# A nanobody against tropinesterase

An aspartate in a loop of tropinesterase sits at the heart of this site, where the starting nanobody meets it with both a salt bridge and hydrogen bonds. Nothing here comes from an assay: structures and effects on binding are all computed.

Target sequence: MPTPMIHFMREFFMVGGRKLSYLDFGGPGEPLLALHGHYNEASAFAPLAGALAPRWRVIALDQRGHGESDRAPGYERDDYVADVLALHRHLGVGPVPVLGHSLGGVNAYQFAARHPDEVSGLIVEDIGAVVDCDWSFTTRLPRTAPSRGALSRALGAAAPYLECSFRQSDRGWGFSFGIEDTVASQKALCGDHWDDWTALSCPALLVRGTRSDELTAGHARDMVARGGRRTRLVELPAGHVVHHDAPERFAAEVMAFLSGP

Starting nanobody: EVQLVESGGGLVQPGGSLRLSCAASGFIFSWRSMSWVRQAPGKGLEWIGRIDSEGTTDYNPSLKSLVTISRDNSKNTLYLQMNSLRAEDTATYYCARENKIFPPTLDIWGQGTTVTVSS

The two are predicted to dock like this:
Amino acid sequence: MPTPMIHFMREFFMVGGRKLSYLDFGGPGEPLLALHGHYNEASAFAPLAGALAPRWRVIALDQRGHGESDRAPGYERDDYVADVLALHRHLGVGPVPVLGHSLGGVNAYQFAARHPDEVSGLIVEDIGAVVDCDWSFTTRLPRTAPSRGALSRALGAAAPYLECSFRQSDRGWGFSFGIEDTVASQKALCGDHWDDWTALSCPALLVRGTRSDELTAGHARDMVARGGRRTRLVELPAGHVVHHDAPERFAAEVMAFLSGP
Amino acid sequence: EVQLVESGGGLVQPGGSLRLSCAASGFIFSWRSMSWVRQAPGKGLEWIGRIDSEGTTDYNPSLKSLVTISRDNSKNTLYLQMNSLRAEDTATYYCARENKIFPPTLDIWGQGTTVTVSS
Repeated sequence: MPTPMIHFMREFFMVGGRKLSYLDFGGPGEPLLALHGHYNEASAFAPLAGALAPRWRVIALDQRGHGESDRAPGYERDDYVADVLALHRHLGVGPVPVLGHSLGGVNAYQFAARHPDEVSGLIVEDIGAVVDCDWSFTTRLPRTAPSRGALSRALGAAAPYLECSFRQSDRGWGFSFGIEDTVASQKALCGDHWDDWTALSCPALLVRGTRSDELTAGHARDMVARGGRRTRLVELPAGHVVHHDAPERFAAEVMAFLSGP
Repeated sequence: EVQLVESGGGLVQPGGSLRLSCAASGFIFSWRSMSWVRQAPGKGLEWIGRIDSEGTTDYNPSLKSLVTISRDNSKNTLYLQMNSLRAEDTATYYCARENKIFPPTLDIWGQGTTVTVSS
């Protein structure tokens, strides 16, 4: 009996002398760009891609310093947005929906605000227009461990969310991302982004995990209020990583949004 | 500096009531979910319950009838009301902050306050 097969092609493109990786999940559907959060990578969207097929063709970027993409000397807001624009141009597609989780959510709505003609719809997973500057958990991540099991034990309950980024090297087991890169990235990410959020002109779906403190219910309601009538909110029984905690419900809400009028 | 400081512990007679407080500082308290945990002498940690930023609570089923968790966001304070106390409720009581990325894991703990239920 075949398990669900989630087929993809790993592809690469150049941005300013750096090689970035993306996964093209293929199929006959319309393209949708997917942007992961810190500590994660394009492969985390494989279940979503399977659920949206064949209507939607998910194209998931390994963002700078993550997955199989090159690390970079900079992790500023403009850097991330330029990478998304470069991917969009590389693909040669028209306006597309853009989905982003956490870091990728801010990248997505900043891209949509600054390049509105390139984005037909926006899905923001569990991140706010104001991003909390408490990034203490990033500095507590283990740098290496002697085995995959030891790395998993050091992460505890967080391990399932980061397993896609586990890598073996000469120094033992660690991550595909650099911890110092993510500290720099988080420093640039935190703070007030209301100007970008309120500049959006496309339909937007905001997805909140009901157990998440990264996007409180009150802040989510504020985002809907300031986003206007084209912004919708759904809340799912999940923590911060809604697509991991409630994958079927998340996919159903995304499909409904993409299919609606 | 992120800090949680519990207070209100002490000696109480069986059947009595006690309210514990937890003063929070160094972070945006109103955005964070909080928990109470206790440890009886010689025993492991026992989760009591939690309260989210909207005031929604969830309790350990074995303790649900005995405790009430509340918060006052204007005072950055978390509360634990305990009623009908028994000797088995003798413990050190901790407040703790939930990890915003990986709930329900706990990332910051107070030093604890001791409650002794004794005649």

Numbering runs sequentially along each chain, without an antibody scheme. The aspartate is target D213, held by binder R32 and S33 in CDR1. In CDR2, binder E54 pairs with target R221, while in CDR3, binder F102 rests against target A158, Y161 and L162.

## The acidic loops and CDR3

Predicted affinity for R32I+N99Y+P103S is severely compromised. Isoleucine cannot make binder R32's salt bridges to target D134 and D213, while binder N99 and P103 have only glancing contacts to lose. The candidate has no reliable pose, and no single mutation can be blamed.

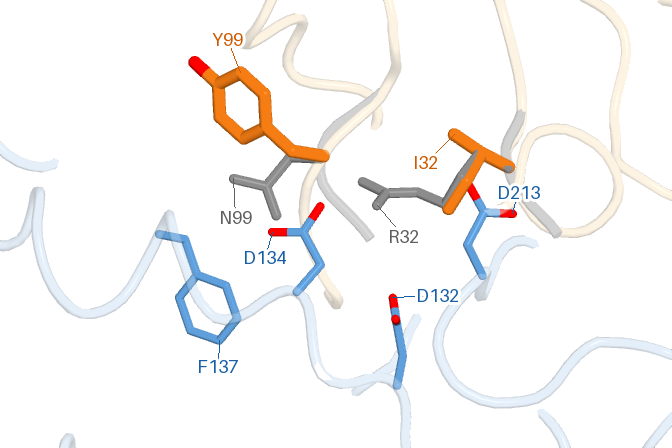
N99Y and R32I laid onto the earlier pose near target D132, D134, F137 and D213, with old side chains gray, new ones orange and target residues blue. Only one of the repeated predictions is pictured each time, with dashes for its possible hydrogen bonds; the discussion ignores those that don't recur across predictions.

If S53R+K100D+I101W is engineered into the starting design, the target is expected to find it a much looser partner. Binder K100 pairs with target D132 and E214, so an aspartate there plausibly meets repulsion. The other mutations add bulk where binder I101 lies against target F137 and H240 and binder S53 skims target T216. No convincing pose emerges.

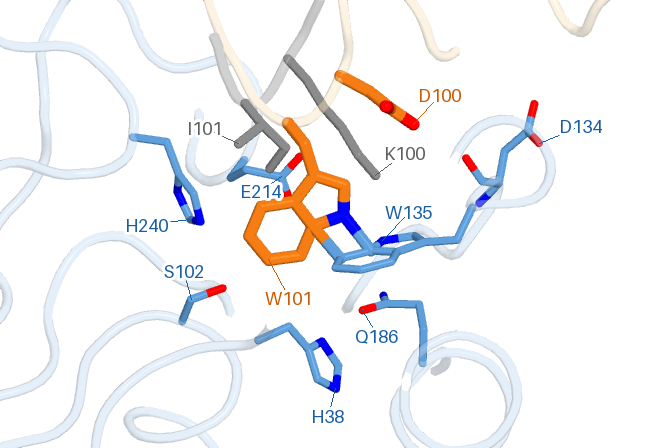
I101W and K100D with target H38, D134, W135, E214 and H240.

Carrying K100T, the modelled complex appears more stable than the starting one. Threonine gives up the lysine's salt bridges but fits against target C133, D213 and E214, hydrogen bonding to the last. The pose shifts: binder I28 gains a backbone hydrogen bond to target D132, binder W31 reaches target H219, and binder R32 loses its salt bridges. Fit seems to matter more here than charge pairing. This becomes the best design so far.

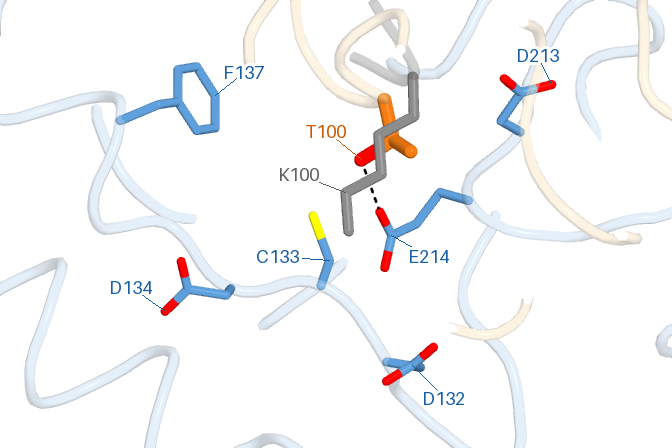
K100T among target D132, C133, D213 and E214.

With I28V+T100R+D107R in place, predicted binding falls. Valine preserves the contacts with target D132. Binder R100 trades threonine's packing for a salt bridge to target D213 and a hydrogen bond to the target R211 backbone. Binder D107 had touched target F137 and hydrogen bonded to target R140, but arginine only grazes that like-charged residue. The pose moves again, and binder S33 loses its backbone bond to target D213.

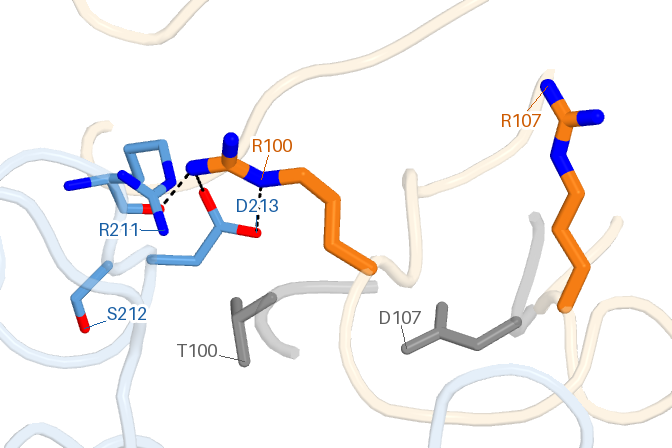
T100R and D107R, with the old binder laid onto the new pose, near target R211, S212 and D213.

## CDR1 and the flank of CDR3

For W31F, the model expects binding to fall sharply. The smaller ring keeps target V130 and H219 but lets go of target D132 and T216. Although binder I101 and F102 gain packing, binder S33 and D107 lose backbone hydrogen bonds, so the cost may be spread across the interface.

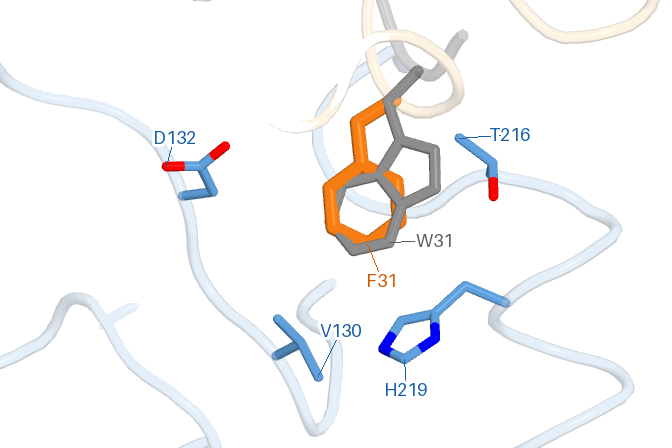
W31F beside target V130, D132, T216 and H219.

Predicted affinity for I28T+P103A+L106W is improved. Alanine settles against target A157, which proline only brushed. Binder T28 loses the hydrogen bond to target D132, and position 106 makes no lasting contact before or after. Elsewhere, salt bridges form from binder E54 to target R221 and from binder R97 to target D134. The credit cannot be divided, and all three mutations carry forward.

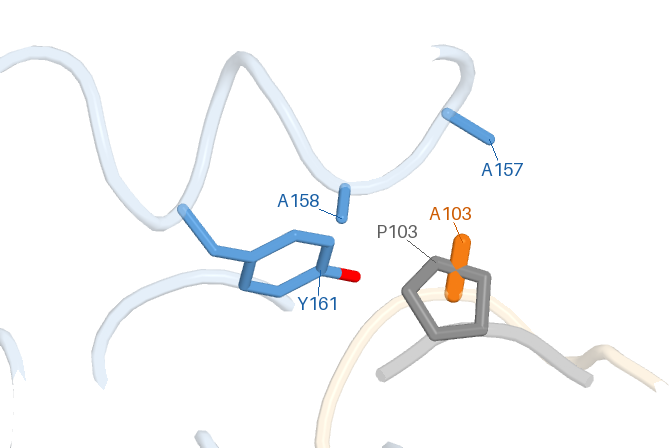
P103A beside target A157, A158 and Y161.

If W31F is made in this new background, the target should find it a looser partner, by the model's estimate. This time the ring keeps target D132 and T216 but loses target V130, while binder S53 closes on target T216. Phenylalanine again covers less of the patch, which may explain the drop.

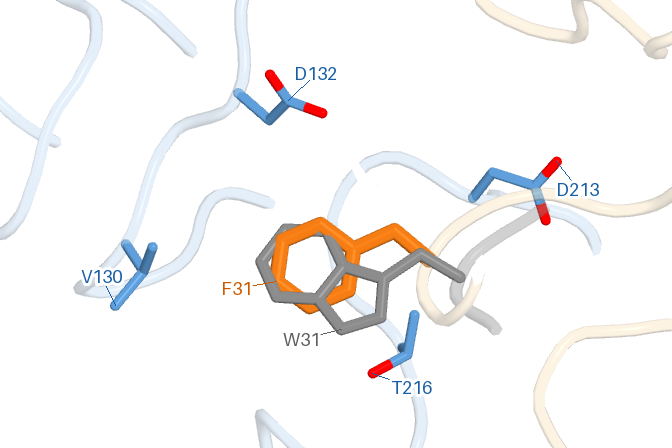
W31F with target V130, D132, D213 and T216.

Carrying S33N, the computed complex appears far less stable than the best design so far. Serine hydrogen bonds to target D213 through both backbone and side chain. Asparagine is also polar, but is probably too long for that arrangement, and the binder cannot be placed with confidence.

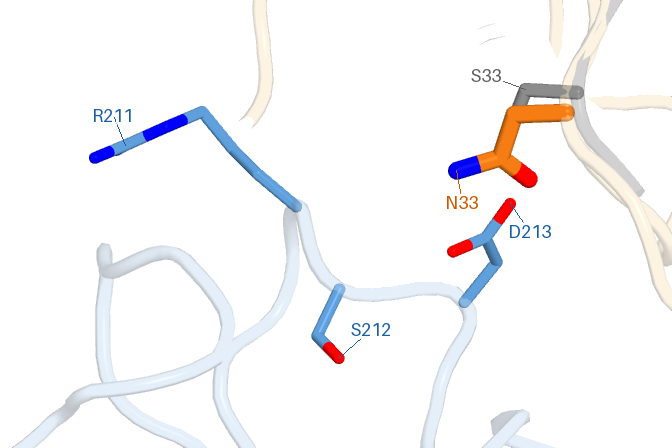
S33N facing target R211, S212 and D213.

## The CDR3 tip and its neighbors

With T28I+W31L+I101Y in place, predicted binding falls steeply. Leucine removes the aromatic ring lying on target V130, D132 and T216, and tyrosine puts a large ring where isoleucine fits against target F137 and E214. Without a trustworthy pose, either remains a possible cause.

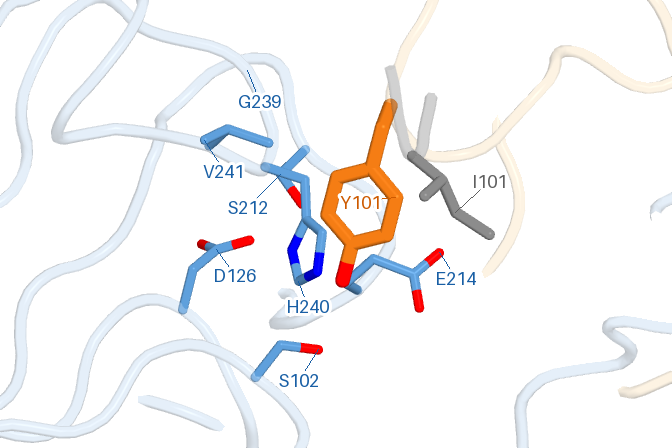
I101Y laid onto the earlier pose, near target S212, E214, H240 and V241.

For W31F+S53T+I101R, the model expects a large loss of binding. Binder W31 gives way to a smaller ring, and binder S53, at the edge of target T216, gains a methyl. Arginine at 101 could in principle pair with target E214, but may be too long for the space beside target F137. No settled pose is available to check this.

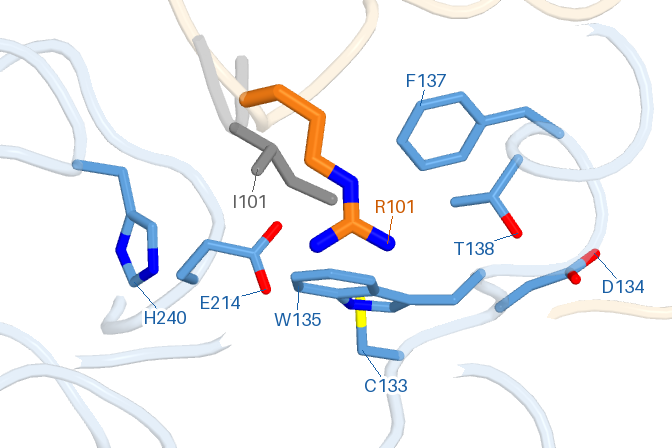
I101R laid onto the earlier pose, among target C133, W135, F137 and E214.

Computed affinity for R32Y+N99T+F102W is badly compromised. Binder R32 and N99 hardly engage the target at this stage, whereas binder F102 nestles among target Y39, A158, Y161, L162 and V241. Tryptophan may overfill that hydrophobic pocket, though the mutation is not isolated and the pose is uncertain.

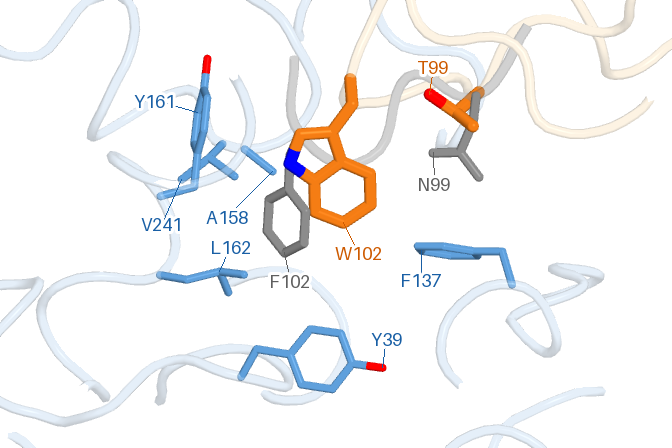
F102W and N99T laid onto the earlier pose, with target Y39, F137, A158, Y161 and L162.

## The binder's glutamates

If E98D is introduced, the target is predicted to find a much looser partner. Either residue only skims target D213, so direct contacts explain little. Neighboring binder R97 loses its salt bridge to target D134, which suggests that the glutamate helps set the shape of CDR3.

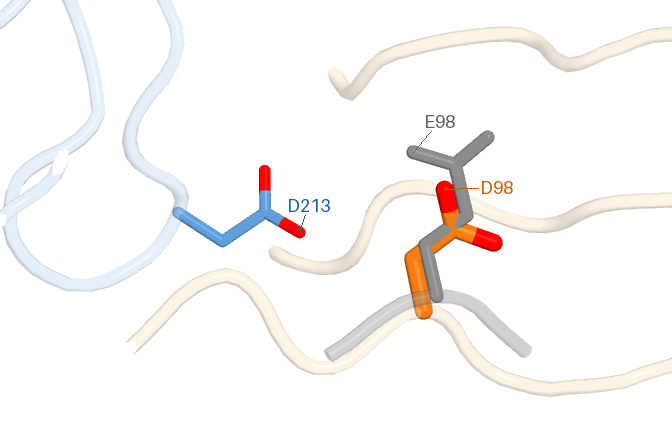
E98D near target D213.

## CDR3 and CDR2 around target residues 214 to 221

Carrying I101H, the modelled complex appears far less stable than the best design so far. A flat, polar ring replaces the branched hydrocarbon against target F137 and E214, and no dependable pose results. This single mutation supports the idea that the spot favors a compact aliphatic side chain.

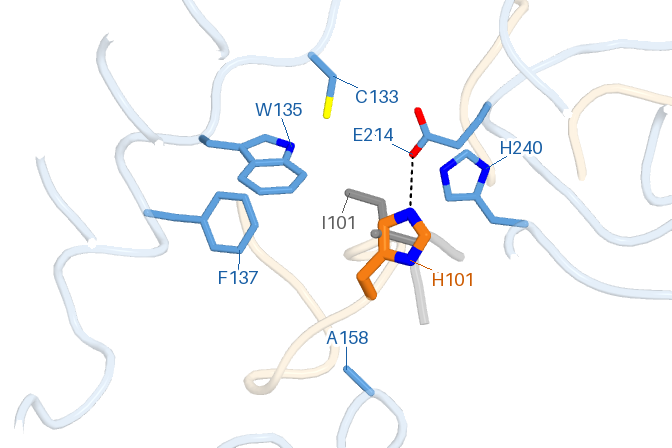
I101H among target C133, W135, F137, E214 and H240.

With E54D in place, predicted binding drops heavily. Glutamate lies along target A217 and forms a salt bridge with target R221. Aspartate keeps the charge but is one methylene shorter, so reach is the likely problem, although the candidate's placement is unresolved.

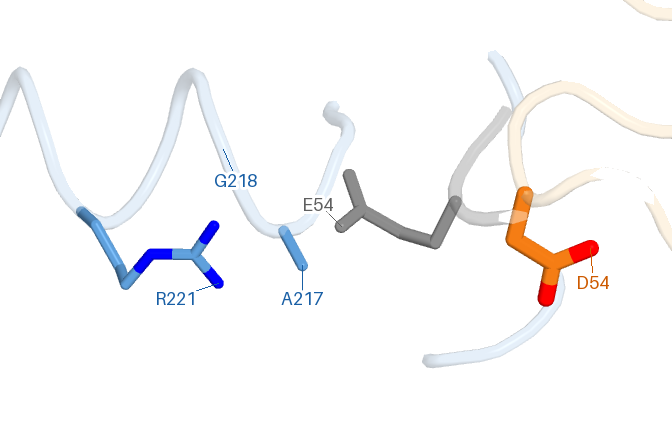
E54D beside target A217, G218 and R221.

## The patch around target V130

For T28I+W31F+T105I, the model expects binding to rise. Binder I28 recovers its packing and backbone hydrogen bond with target D132, and binder F31 covers target V130, T216 and H219. Binder I105 reaches target F137, where threonine had no stable contact, and binder N99 joins it. Since W31F alone was unfavorable twice, its companions probably offset or accommodate the smaller ring. All three mutations carry forward.

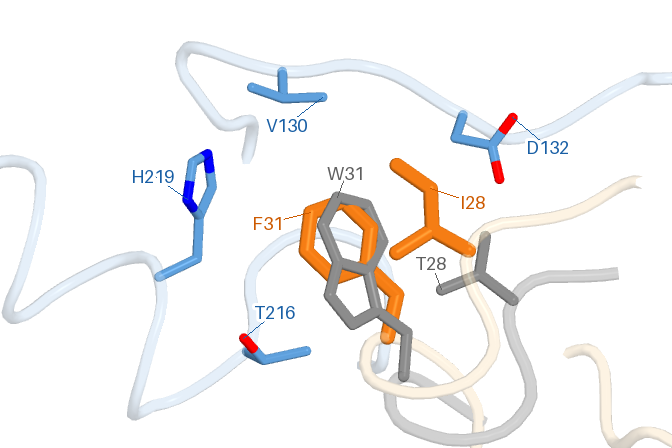
W31F and T28I with target V130, D132, T216 and H219.

Predicted affinity for F31W+T100K+A103P, which restores three starting residues, is greatly compromised. Tryptophan adds contact with target D132, but lysine moves threonine's hydrogen bond from the backbone of target D213 to that of target R211, and proline gives up target A157. Binder S53 and E54 also lose contacts along target residues 216 to 218. The earlier K100T result makes lysine a suspect, without proving it responsible.

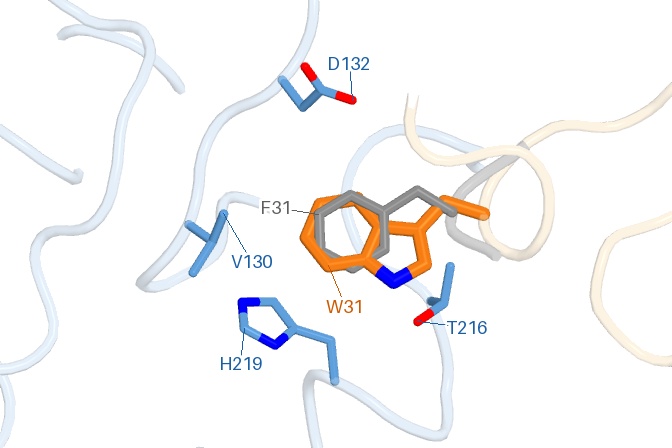
F31W against target V130, D132, T216 and H219.

If F31I is engineered into the best design so far, the target is expected to find it a far looser partner. The ring spanning target V130, T216 and H219 is gone, and no credible pose remains. Hydrophobicity alone seems insufficient, and the patch probably needs a flat aromatic face.

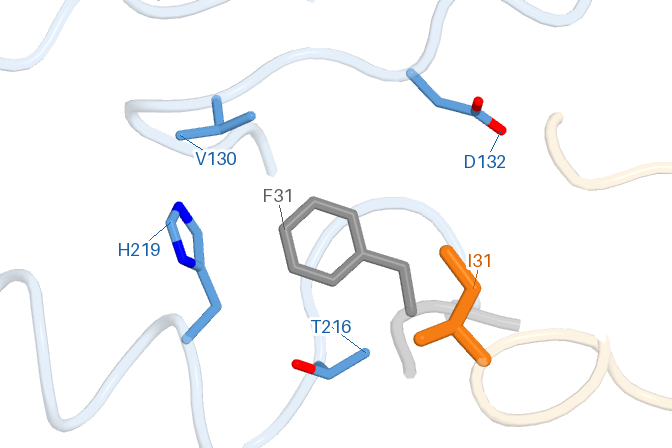
F31I beside target V130, D132, T216 and H219.

## What the site wants

The best design overall carries W31F+K100T+P103A+T105I+L106W. It is predicted to bind far better than the start, with a confidently modelled interface.

Final nanobody: EVQLVESGGGLVQPGGSLRLSCAASGFIFSFRSMSWVRQAPGKGLEWIGRIDSEGTTDYNPSLKSLVTISRDNSKNTLYLQMNSLRAEDTATYYCARENTIFAPIWDIWGQGTTVTVSS

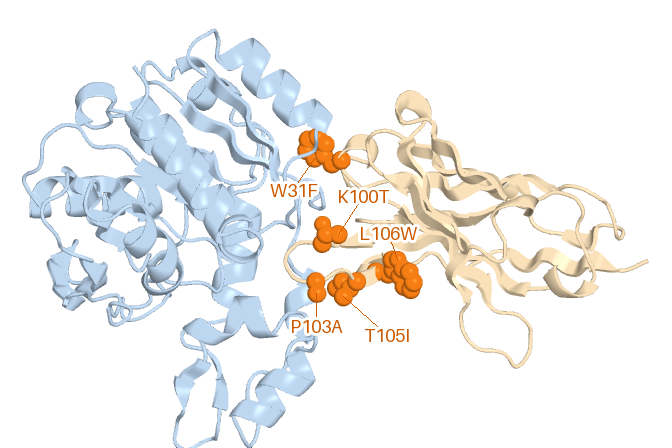
The whole final complex, with the target pale blue, the binder pale orange and side chains that differ from the start as orange spheres.

In CDR1, the predictions favor a small serine at binder position 33 to hydrogen bond with target D213, and an aromatic ring at 31 over target V130 and T216. Tryptophan beats phenylalanine in single swaps, and phenylalanine comes out ahead only alongside binder I28 and I105. In CDR2, they favor glutamate at 54, long enough to reach target R221.

In CDR3, they favor compact, polar threonine at 100, isoleucine at 101 against target W135 and F137, and phenylalanine at 102 in the pocket by target Y161 and L162. Binder A103 and I105 add packing on target A157 and F137 respectively, though neither is tested alone.

The models argue against shortening binder E54 or E98, enlarging S33, putting an aliphatic residue at 31, or placing bulky or polar groups at 101. They also discourage long positive side chains at 100, however inviting the target's acidic loops may look.